# Tuning an antibody against a bacterial dehydratase

The target is a dehydratase from Pseudomonadaceae, or possibly one domain of it: MSAMPRTFDDLQVDDCLSLSRSISAADVALFAELCGDDNPLHMDDAFAAGTAFGRRVVHGMFSAALISAVHTRLTGPGFVYVGQNLSFKGPVHIGDTLSVEVRVAEKKAAKQVLVCESRVVNQNGVSVVEGRSALKALGAVSLDA

The starting binder is an antibody Fv: VH: EVQLVESGGGLVQPGGSLRLSCAASGFSINDYSMHWVRQAPGKGLEWVGLIRPFSGNTIYDPKFQDRATISADNSKNTAYLQMNSLRAEDTAVYYCARGVLSRFDYWGQGTLVTVSS VL: DIQMTQSPSSLSASVGDRVTITCRASRDISNDLNWYQQKPGKAPKVLIYYTDRLQEGVPSRFSGSGSGTDYTLTISSLQPEDFATYYCLQSFEGPFTFGQGTKVEIK

Computed backbone of the complex, before any changes:
């Protein structure tokens, strides 16, 4: 089911959503194909074996993309990203289960912007991404816009 | 309003078991991590473990791994802690807490477990 | 496991004093450091999360700072209601670990 539409006034500070997803080799292959990032660090275990990681790691931006999906579930379709900061705090490997949490931290009424905090953790409780994002309410649909 | 209510404490004998419940209201536990934290009389806080009910993922402090089980029942909006092979040092107030973005923002009032012969 | 060393174990201060409590982690915890306040007979409550973010409803006299392994809670002007025990918690990786606590006594 699609997320229910919500307005800026419907969302409150501390509104929160958490979702989990397991990461497969097929997911990584599709992400690399879609975005063009075929860095052998992500695609080739032999290459990654020569790095501090020891085996290939999932794209940090894939983990970050999961945050965007959770934002959509939290706010519904009436918001758009206008900014985001991310810190990549640790590796993600194929087979990991990521839990993605997003919380409304602040509402900026004059600009109709939500500031949200986000965190991605793996199945061992290890923080892999910390994030902070800004989403702008789109308001009523207008053909003139 | 968010509330967490622990129950199931009381007096148990060494070698016995406990099963604690944490009934949540005002939110769905499926959207959060649920944690158990204990505090022995006059001592500091000690993290026991967590469950993420959405995935069923659990993590324990290694000192409890072989005798603790944390579970959740989404239909009852309740998390559980089962501990077996109890010892005197397991005497503590047991809290449940809601985890969000690396912190425990709501706590229950705790339930006392006394392990004594 | 990440060990948290909290200091001091106790302190006495007067109303209006600036109070500083420190935590040191045995490894870099990448700012995943929380501060909790606990009054006798009560559950803890979070004051500060992610090093320096103030929990909603917490007075602005509480602040946090630090990075890497070294973190600090500051109370800029101690009030009578700040009598409590304070704990840091690392939530960077499981098992999550608390510091030993700092008991703050008002003179």
């Amino acid at each position: 089911m699609s997320a229910m539409p919500r307005t800026f006034d419907d969302l409150q500070v501390d509104d929160c959503l958490s979702l989990s997803r397991s990461i497969s080799a097929a997911d990584v292959a599709l992400f690399a194909e879609l975005c063009g990032d075929d860095n052998p660090l992500h695609m080739d275990d032999a290459f990654a074996a020569g790095t501090a990681f020891g085996r290939r790691v999932v794209h940090g931006m894939f983990s970050a993309a999961l945050i965007s999906a959770v934002h959509t579930r939290l706010t519904g379709p009436g918001f758009v990203y206008v900014g985001q900061n991310l810190s990549f705090k640790g590796p993600v490997h194929i087979g990991d289960t990521l839990s993605v949490e997003v919380r409304v931290a602040e509402k900026k009424a004059a600009k109709q912007v939500l500031v949200c905090e986000s965190r991605v953790v793996n199945q061992n409780g290890v923080s892999v991404v910390e994030g902070r994002s800004a989403l702008k309410a789109l308001g009523a649909v207008s053909l003139d816009a | 309003e968010v509330q967490l209510v622990e129950s199931g404490g009381g007096l148990v004998q060494p070698g016995g078991s406990l099963r604690l419940s944490c009934a949540a209201s005002g939110f769905s536990i499926n959207d959060y991590s649920m944690h158990w934290v204990r505090q022995a009389p006059g001592k500091g806080l000690e993290w026991v473990g967590l469950i993420r009910p959405f995935s069923g993922n659990t993590i324990y402090d290694p000192k409890f791994q072989d005798r603790a089980t944390i579970s959740a029942d989404n239909s009852k909006n309740t998390a559980y802690l089962q501990m077996n092979s109890l010892r005197a040092e397991d005497t503590a107030v047991y809290y449940c807490a809601r985890g969000v973005l690396s912190r425990f923002d709501y706590w229950g009032q705790g339930t006392l477990v006394t392990v004594s012969s | 496991d990440i060990q948290m060393t909290q200091s001091p174990s106790s302190l006495s201060a007067s109303v209006g004093d600036r109070v500083t409590i420190t935590c040191r982690a045995s490894r870099d915890i990448s700012n995943d450091l929380n501060w909790y306040q606990q009054k006798p007979g009560k559950a803890p409550k979070v004051l500060i999360y992610y090093t320096d973010r103030l929990q909603e409803g917490v007075p602005s006299r509480f602040s946090g700072s630090g990075s890497g392994t070294d973190y600090t809670l500051t109370i800029s002007s101690l009030q009578p209601e700040d009598f409590a025990t304070y704990y840091c918690l690392q939530s960077f990786e499981g098992p999550f670990t608390f510091g030993q606590g700092t008991k703050v006594e008002i003179k």

The site lies mostly on the target's strands, where Glu101, Arg103, Glu117, Arg119 and Glu130 form a patch of mixed charge. It also takes in the strand from Asp14 to Ser20, Lys89, and the loop from Asn122 to Ser127.

Binder residues are marked VH or VL, and numbering runs sequentially along each chain. Each step edits the baseline, meaning the best design so far. All structures and binding effects here come from computation, and none has been tested experimentally.

## 1. What does VH R52L do?

Prediction: The edit is predicted to impair binding severely.

In CDR-H2, VH Arg52 rests against target Ser99 and forms a salt bridge with target Glu101, though it also lies near the positive target Arg119. Leucine is shorter and uncharged, and the variant has no reliable modeled placement. Lost reach or lost charge could be responsible. The starting design remains the baseline.

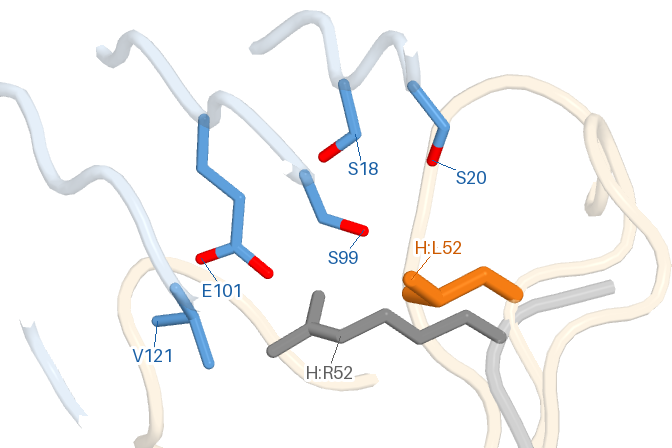
VH R52L near target Ser99 and Glu101, with the old side chain in gray, the new one in orange and target residues in blue. In every panel, a dashed line is a polar contact in that particular model; the text counts only contacts that most of the models share.

## 2. How does VH R103S fare?

Prediction: The predicted effect is strongly negative, so the edit is dropped.

VH Arg103, in CDR-H3, lies against the target's own Arg103. Serine would relieve the repulsion between them, yet no convincing complex emerges. The long side chain may supply packing that outweighs the awkward charge.

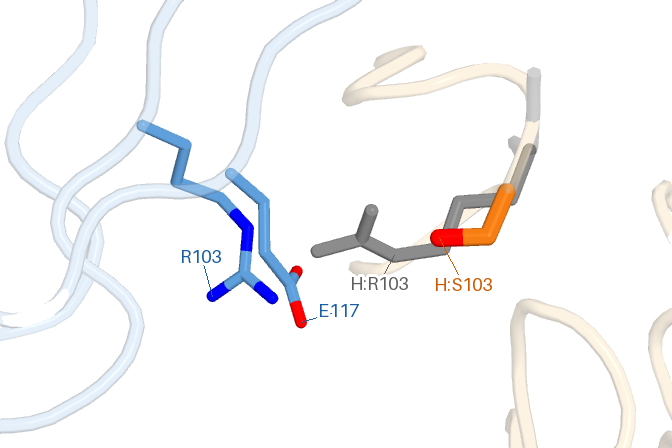
VH R103S beside target Arg103 and Glu117.

## 3. What happens with VH S102K and VL F92L?

Prediction: Together they are predicted to impair binding greatly, and neither is kept.

VH Ser102 sits against target Arg119, where lysine would add bulk and a like charge. VL Phe92, in CDR-L3, contacts target Lys89 and Ser127 and pairs its backbone with the latter. Leucine could preserve that pairing but lacks the flat ring. With no dependable pose, either edit could be at fault.

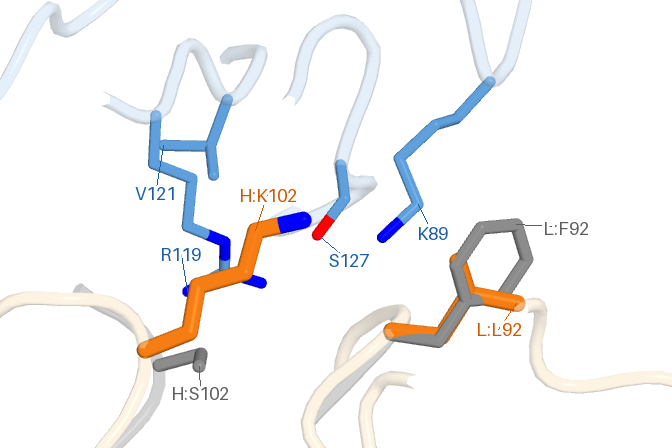
VH S102K and VL F92L laid onto the baseline pose, with target Lys89, Arg119 and Ser127.

## 4. What about VH N57S/S102D?

Prediction: A large negative effect is predicted, and the baseline stands.

VH Asn57 hydrogen-bonds to the backbone of target Gln123, which serine may be too short to reach. Aspartate at VH 102 looks like a natural partner for target Arg119, but the variant cannot be placed reliably. The position may prefer a small neutral residue, although neither charged replacement is tested alone.

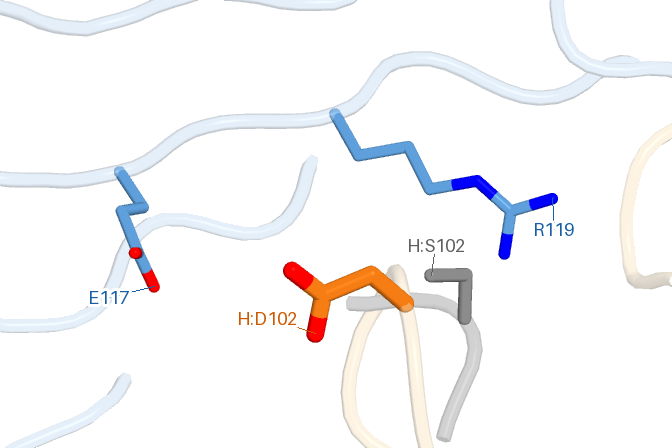
VH S102D superimposed on the baseline pose, near target Glu117 and Arg119.

## 5. What is the effect of VL S91T?

Prediction: This edit is predicted to impair binding sharply and is set aside.

VL Ser91, in CDR-L3, hydrogen-bonds to target Arg119 through its backbone. Threonine adds only a methyl group and could make the same bond, yet the binding pose becomes uncertain. The contacts do not explain why.

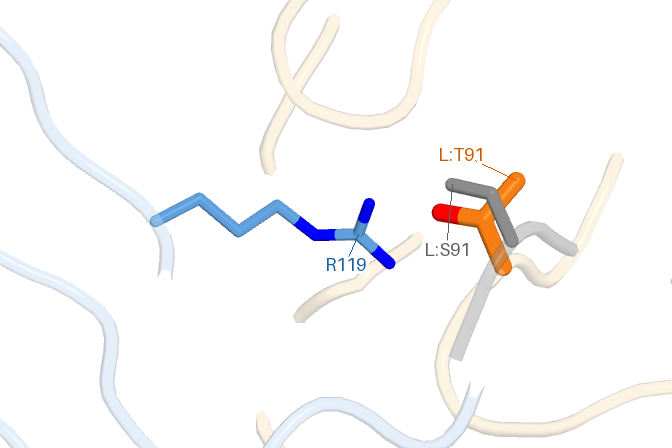
VL S91T next to target Arg119.

## 6. How does VL D32E/Y49F/R53K perform?

Prediction: The predicted effect is heavily negative, leaving the baseline unchanged.

VL Asp32 forms a salt bridge with target Lys89 and a hydrogen bond with Ser127. The framework residue VL Tyr49 hydrogen-bonds to target Arg103 and Glu117, while VL Arg53 pairs with target Glu117 and Glu130.

Each swap looks conservative, but glutamate moves a charge outward, phenylalanine removes a hydroxyl, and lysine lacks arginine's broad hydrogen-bonding tip. No trustworthy pose shows which matters most.

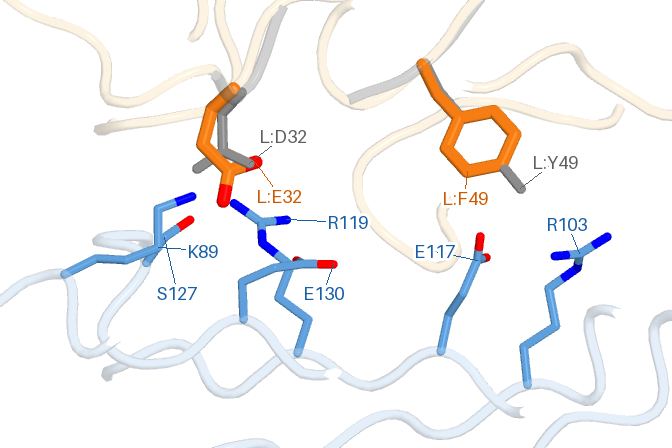
VL D32E/Y49F laid onto the baseline pose, among target Lys89, Arg103, Glu117 and Ser127.

## 7. What follows from VH Y32P and VL G94S?

Prediction: The pair is predicted to impair binding substantially and is discarded.

VH Tyr32, in CDR-H1, leans on target Cys16, and VL Gly94 grazes target Asn124 and Gly125. Introducing proline and replacing glycine both restrict the backbone, so altered loop shapes might explain why no clear binding arrangement appears. Losing the tyrosine ring could also contribute.

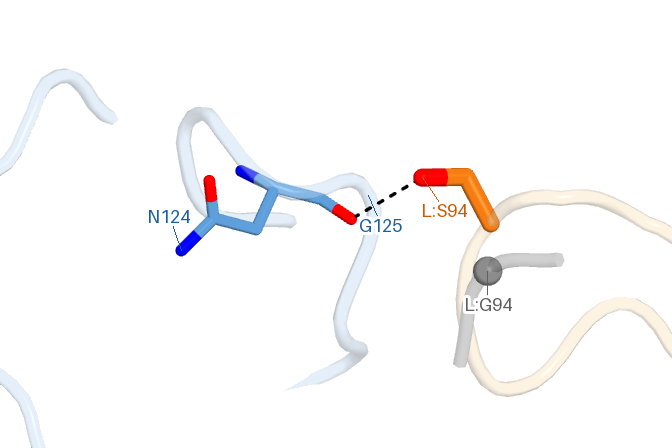
VL G94S beside target Asn124 and Gly125.

## 8. What do VH D31N/R52F and VL S91T do together?

Prediction: They are predicted to improve binding, and all three enter the baseline.

VH Phe52 keeps the contact with target Ser99, giving up both the salt bridge to Glu101 and the repulsion from Arg119. Where VH Asp31 only brushed the target, Asn31 makes a backbone hydrogen bond to target Ser18. VL Thr91 retains the backbone bond to target Arg119, which also gains a salt bridge from VL Asp32.

The VH 52 salt bridge thus appears dispensable here, perhaps because a ring packs where leucine could not. No single edit can take the credit, and the contrast with step 5 suggests that VL S91T depends on its context.

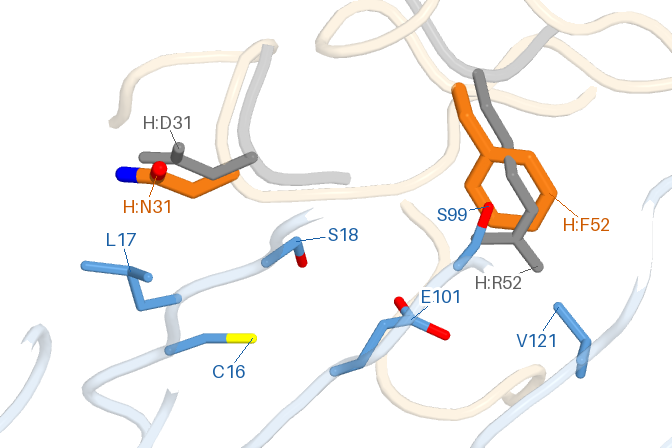
VH D31N/R52F with target Ser18, Ser99, Glu101 and Val121.

## 9. How do VH F52I and VL F92Y fare?

Prediction: Their predicted effect is strongly negative, so both phenylalanines stay.

Isoleucine removes the VH ring that lies on target Ser99. Tyrosine adds a hydroxyl to the VL ring beside target Lys89. The variant has no reliable pose, which echoes step 1 and would fit a poor match for branched aliphatic residues at VH 52, but the VL edit could equally be responsible.

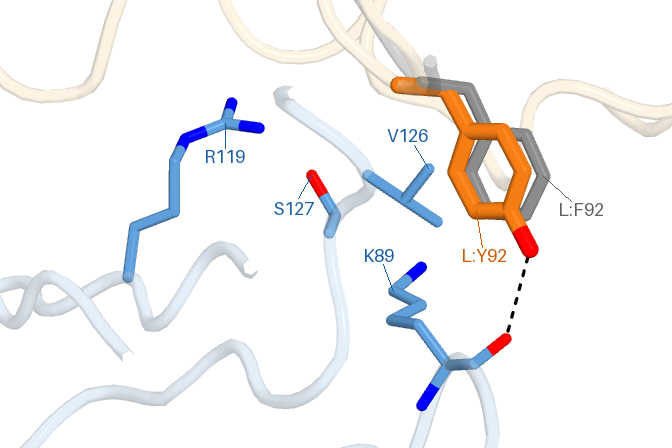
VL F92Y near target Lys89, Val126 and Ser127.

## 10. What about VH L101T and VL F92E?

Prediction: These edits are predicted to impair binding severely and are not retained.

VH Leu101 nestles among target Glu101, Glu117, Ser118 and Arg119. Charged side chains have nonpolar stems that leucine can cover, probably better than a small, polar threonine. Glutamate at VL 92 might attract target Lys89 but sacrifices the ring. No credible complex results, and the two effects cannot be separated.

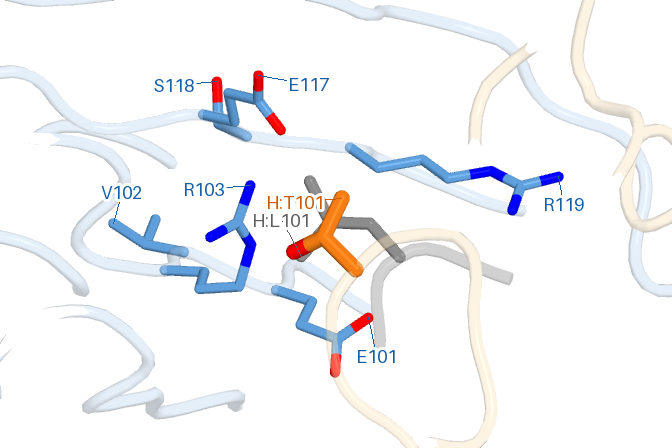
VH L101T amid target Glu101, Arg103, Glu117 and Arg119.

## 11. What comes of VH I59H and VL E93S?

Prediction: The predicted effect is large and negative, and the baseline holds.

Both positions meet the same loop: VH Ile59 touches target Gln123 and Asn124, and VL Glu93 touches target Val126. Histidine changes shape and polarity, while serine shortens the reach. Poorer packing on this loop is plausible, though the modeled placement is too uncertain to confirm it.

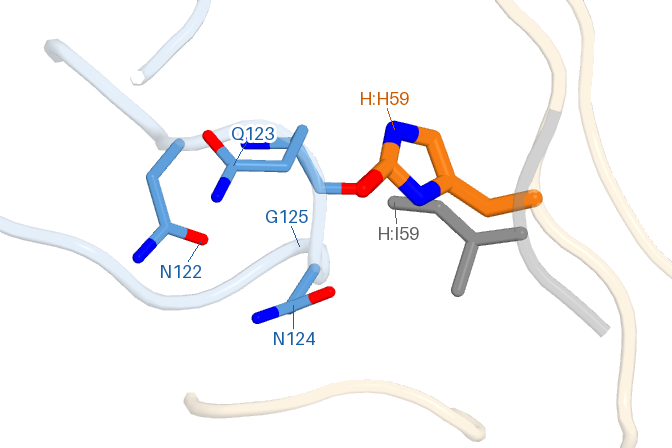
VH I59H along the target loop from Asn122 to Gly125.

## 12. What happens with VH N57V and VL D32I?

Prediction: The predicted effect is positive, making this the new baseline.

VL Asp32, in CDR-L1, has salt bridges to target Lys89 and Arg119 but sits near the negative Glu130. Isoleucine gives up those bridges and packs against target Glu130 instead. Removing repulsion, along with the cost of stripping water from a charge, may repay the loss.

VH 57 shifts from skimming target Gln123 to skimming Ser20, Thr97 and Ser99, while VH Ser55 gains a hydrogen bond to target Ser20. Either edit could drive the gain.

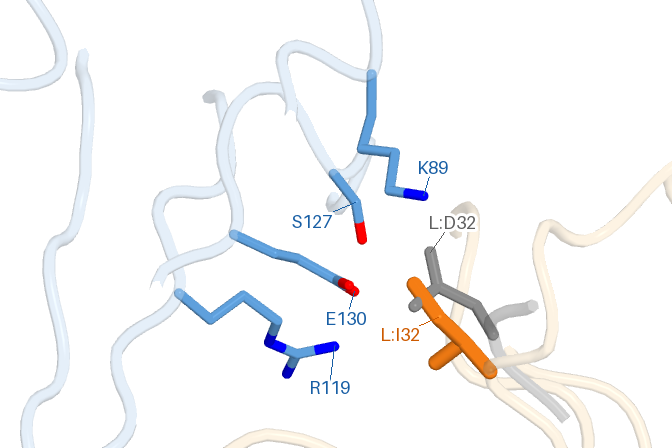
VL D32I among target Lys89, Arg119 and Glu130.

## 13. How do VH S33A/F54L and VL Y49R perform?

Prediction: Binding is predicted to stay about the same, so the edits are not adopted.

VH Phe54 lies against target Leu19 and Arg73, whereas leucine only grazes Ser18. VL Arg49 gains a salt bridge to target Glu117 but trades tyrosine's hydrogen bond with target Arg103 for a like-charge encounter. VH 33 scarcely reaches target Glu101 in either form. Gains and losses may cancel.

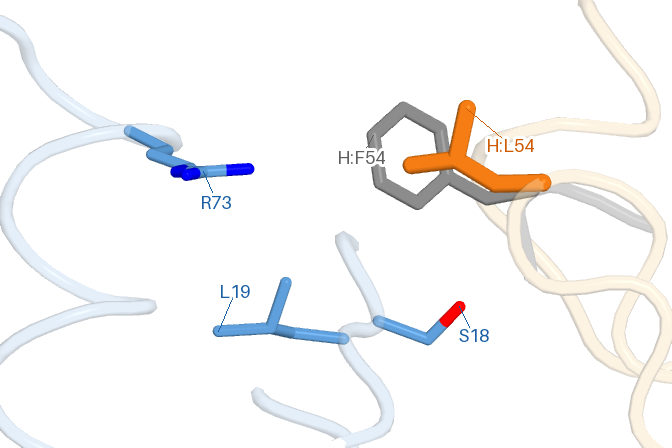
VH F54L near target Ser18, Leu19 and Arg73.

## 14. What does VH R103Y do?

Prediction: It is predicted to impair binding, and arginine stays.

In this baseline, VH Arg103 forms a salt bridge with target Asp14. Tyrosine loses it while replacing the repulsion from target Arg103 with a hydrogen bond. Other contacts shift too, including the loss of a hydrogen bond from VL Tyr50 to target Glu130. The setback is milder than serine's in step 2, hinting that bulk helps, although the baselines differ.

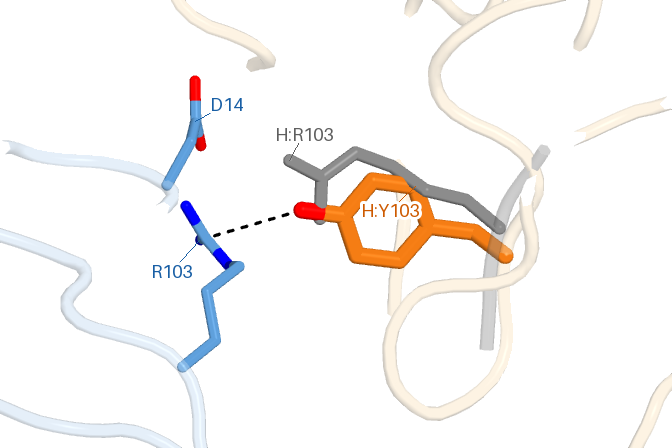
VH R103Y with target Asp14 and Arg103.

## 15. What is the effect of VH N31D/L101G/R103D?

Prediction: A strongly negative effect is predicted, and none of the edits carries forward.

Glycine deletes the VH Leu101 side chain, which spans target residues 101 to 103 and 117 to 119. Aspartate at VH 103 could attract target Arg103 but repel Asp14. VH Asn31 has only glancing contact with the target here. Lost leucine packing is a likely cause, but no dependable pose is available to check.

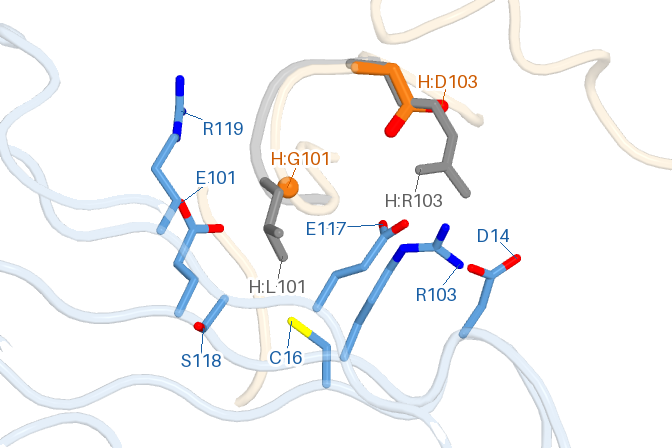
VH L101G/R103D overlaid on the baseline pose, with target Asp14, Glu101, Arg103 and Arg119.

## 16. How does VL F96Y fare?

Prediction: The edit is predicted to improve binding and joins the baseline.

VL Phe96, in CDR-L3, rests on target Gly125. Tyrosine preserves that contact and adds hydrogen bonds to target Arg119 and the Gly125 backbone. Because this edit comes alone, the gain can be assigned to it. The new hydroxyl probably outweighs packing lost elsewhere, such as that of VH Phe54 on target Arg73.

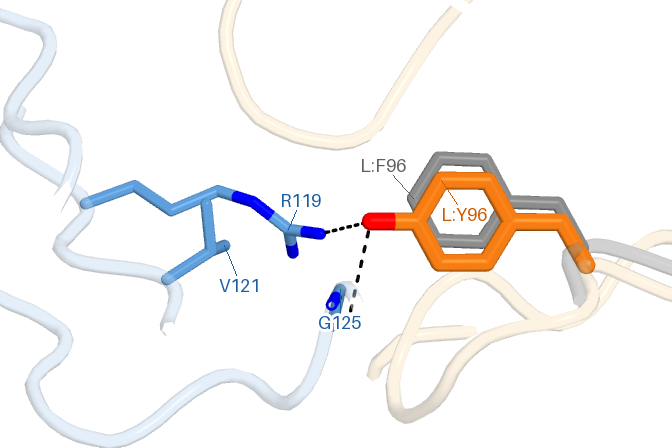
VL F96Y beside target Arg119, Val121 and Gly125.

## 17. What about VH R103Y and VL I32Y?

Prediction: The predicted effect is roughly neutral, and the baseline is kept.

VH Tyr103 removes the repulsion from target Arg103 but makes little contact. VL Tyr32 replaces isoleucine's packing on target Glu130 with a hydrogen bond and lies against target Arg119 and Ser127. Meanwhile, VL Tyr96 loses its bond to target Arg119. Since VH R103Y alone was unfavorable in step 14, VL Tyr32 may be compensating for it.

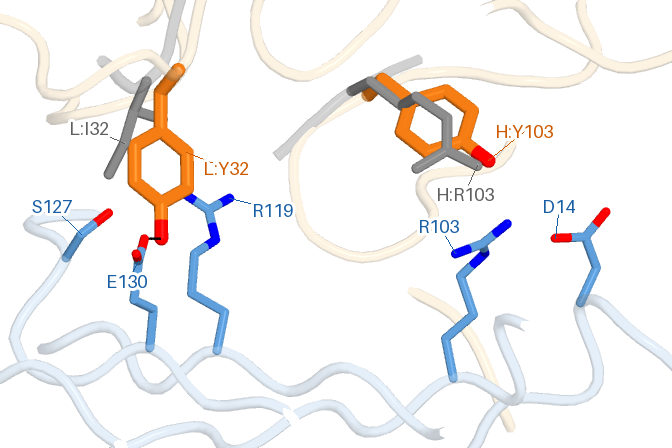
VH R103Y and VL I32Y with target Asp14, Arg103, Arg119, Ser127 and Glu130.

## The resulting design and its lessons

The best design is the baseline from step 16, carrying VH D31N/R52F/N57V and VL D32I/S91T/F96Y. It is predicted to bind far better than the start, and its interface is modeled with confidence.

Its sequence is: VH: EVQLVESGGGLVQPGGSLRLSCAASGFSINNYSMHWVRQAPGKGLEWVGLIFPFSGVTIYDPKFQDRATISADNSKNTAYLQMNSLRAEDTAVYYCARGVLSRFDYWGQGTLVTVSS VL: DIQMTQSPSSLSASVGDRVTITCRASRDISNILNWYQQKPGKAPKVLIYYTDRLQEGVPSRFSGSGSGTDYTLTISSLQPEDFATYYCLQTFEGPYTFGQGTKVEIK

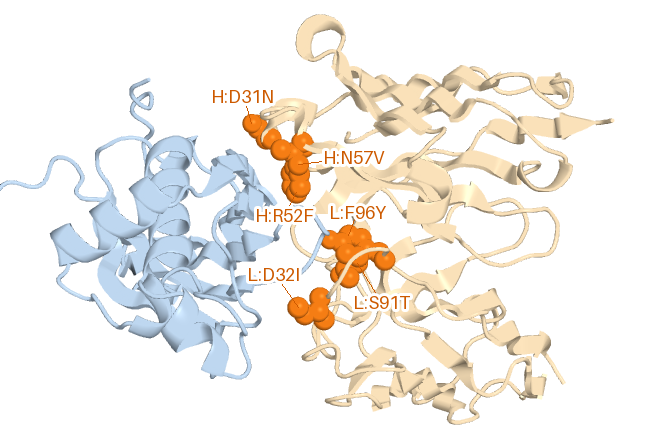
The whole final complex, with the target in pale blue, the binder in pale orange and side chains that differ from the start as orange spheres.

The predictions favor nonpolar packing across this charged surface. VH Leu101 covers the center, an aromatic ring at VH 52 lies over target Ser99, Glu101 and Val121, and an uncharged residue at VL 32 meets target Glu130. At the edge, VH Tyr32, Phe54 and Ser55 engage the target strand from Asp14 to Ser20.

They also favor well-placed hydrogen bonds from CDR-L3. Tyrosine at VL 96, the clearest single gain, links target Arg119 and Gly125. The backbones of VL Thr91, Phe92 and Gly94 bond to target Arg119 and the loop from Asn124 to Ser127, with VH Ile59 packing alongside.

The predictions argue against shrinking VH Arg103, despite its like-charged neighbor, and against leucine at VH 52. More tentatively, since the edits came in groups, they discourage shrinking VH Leu101, charging VH Ser102 or replacing VL Phe92. On this target, fit and packing appear to be better guides than charge matching alone.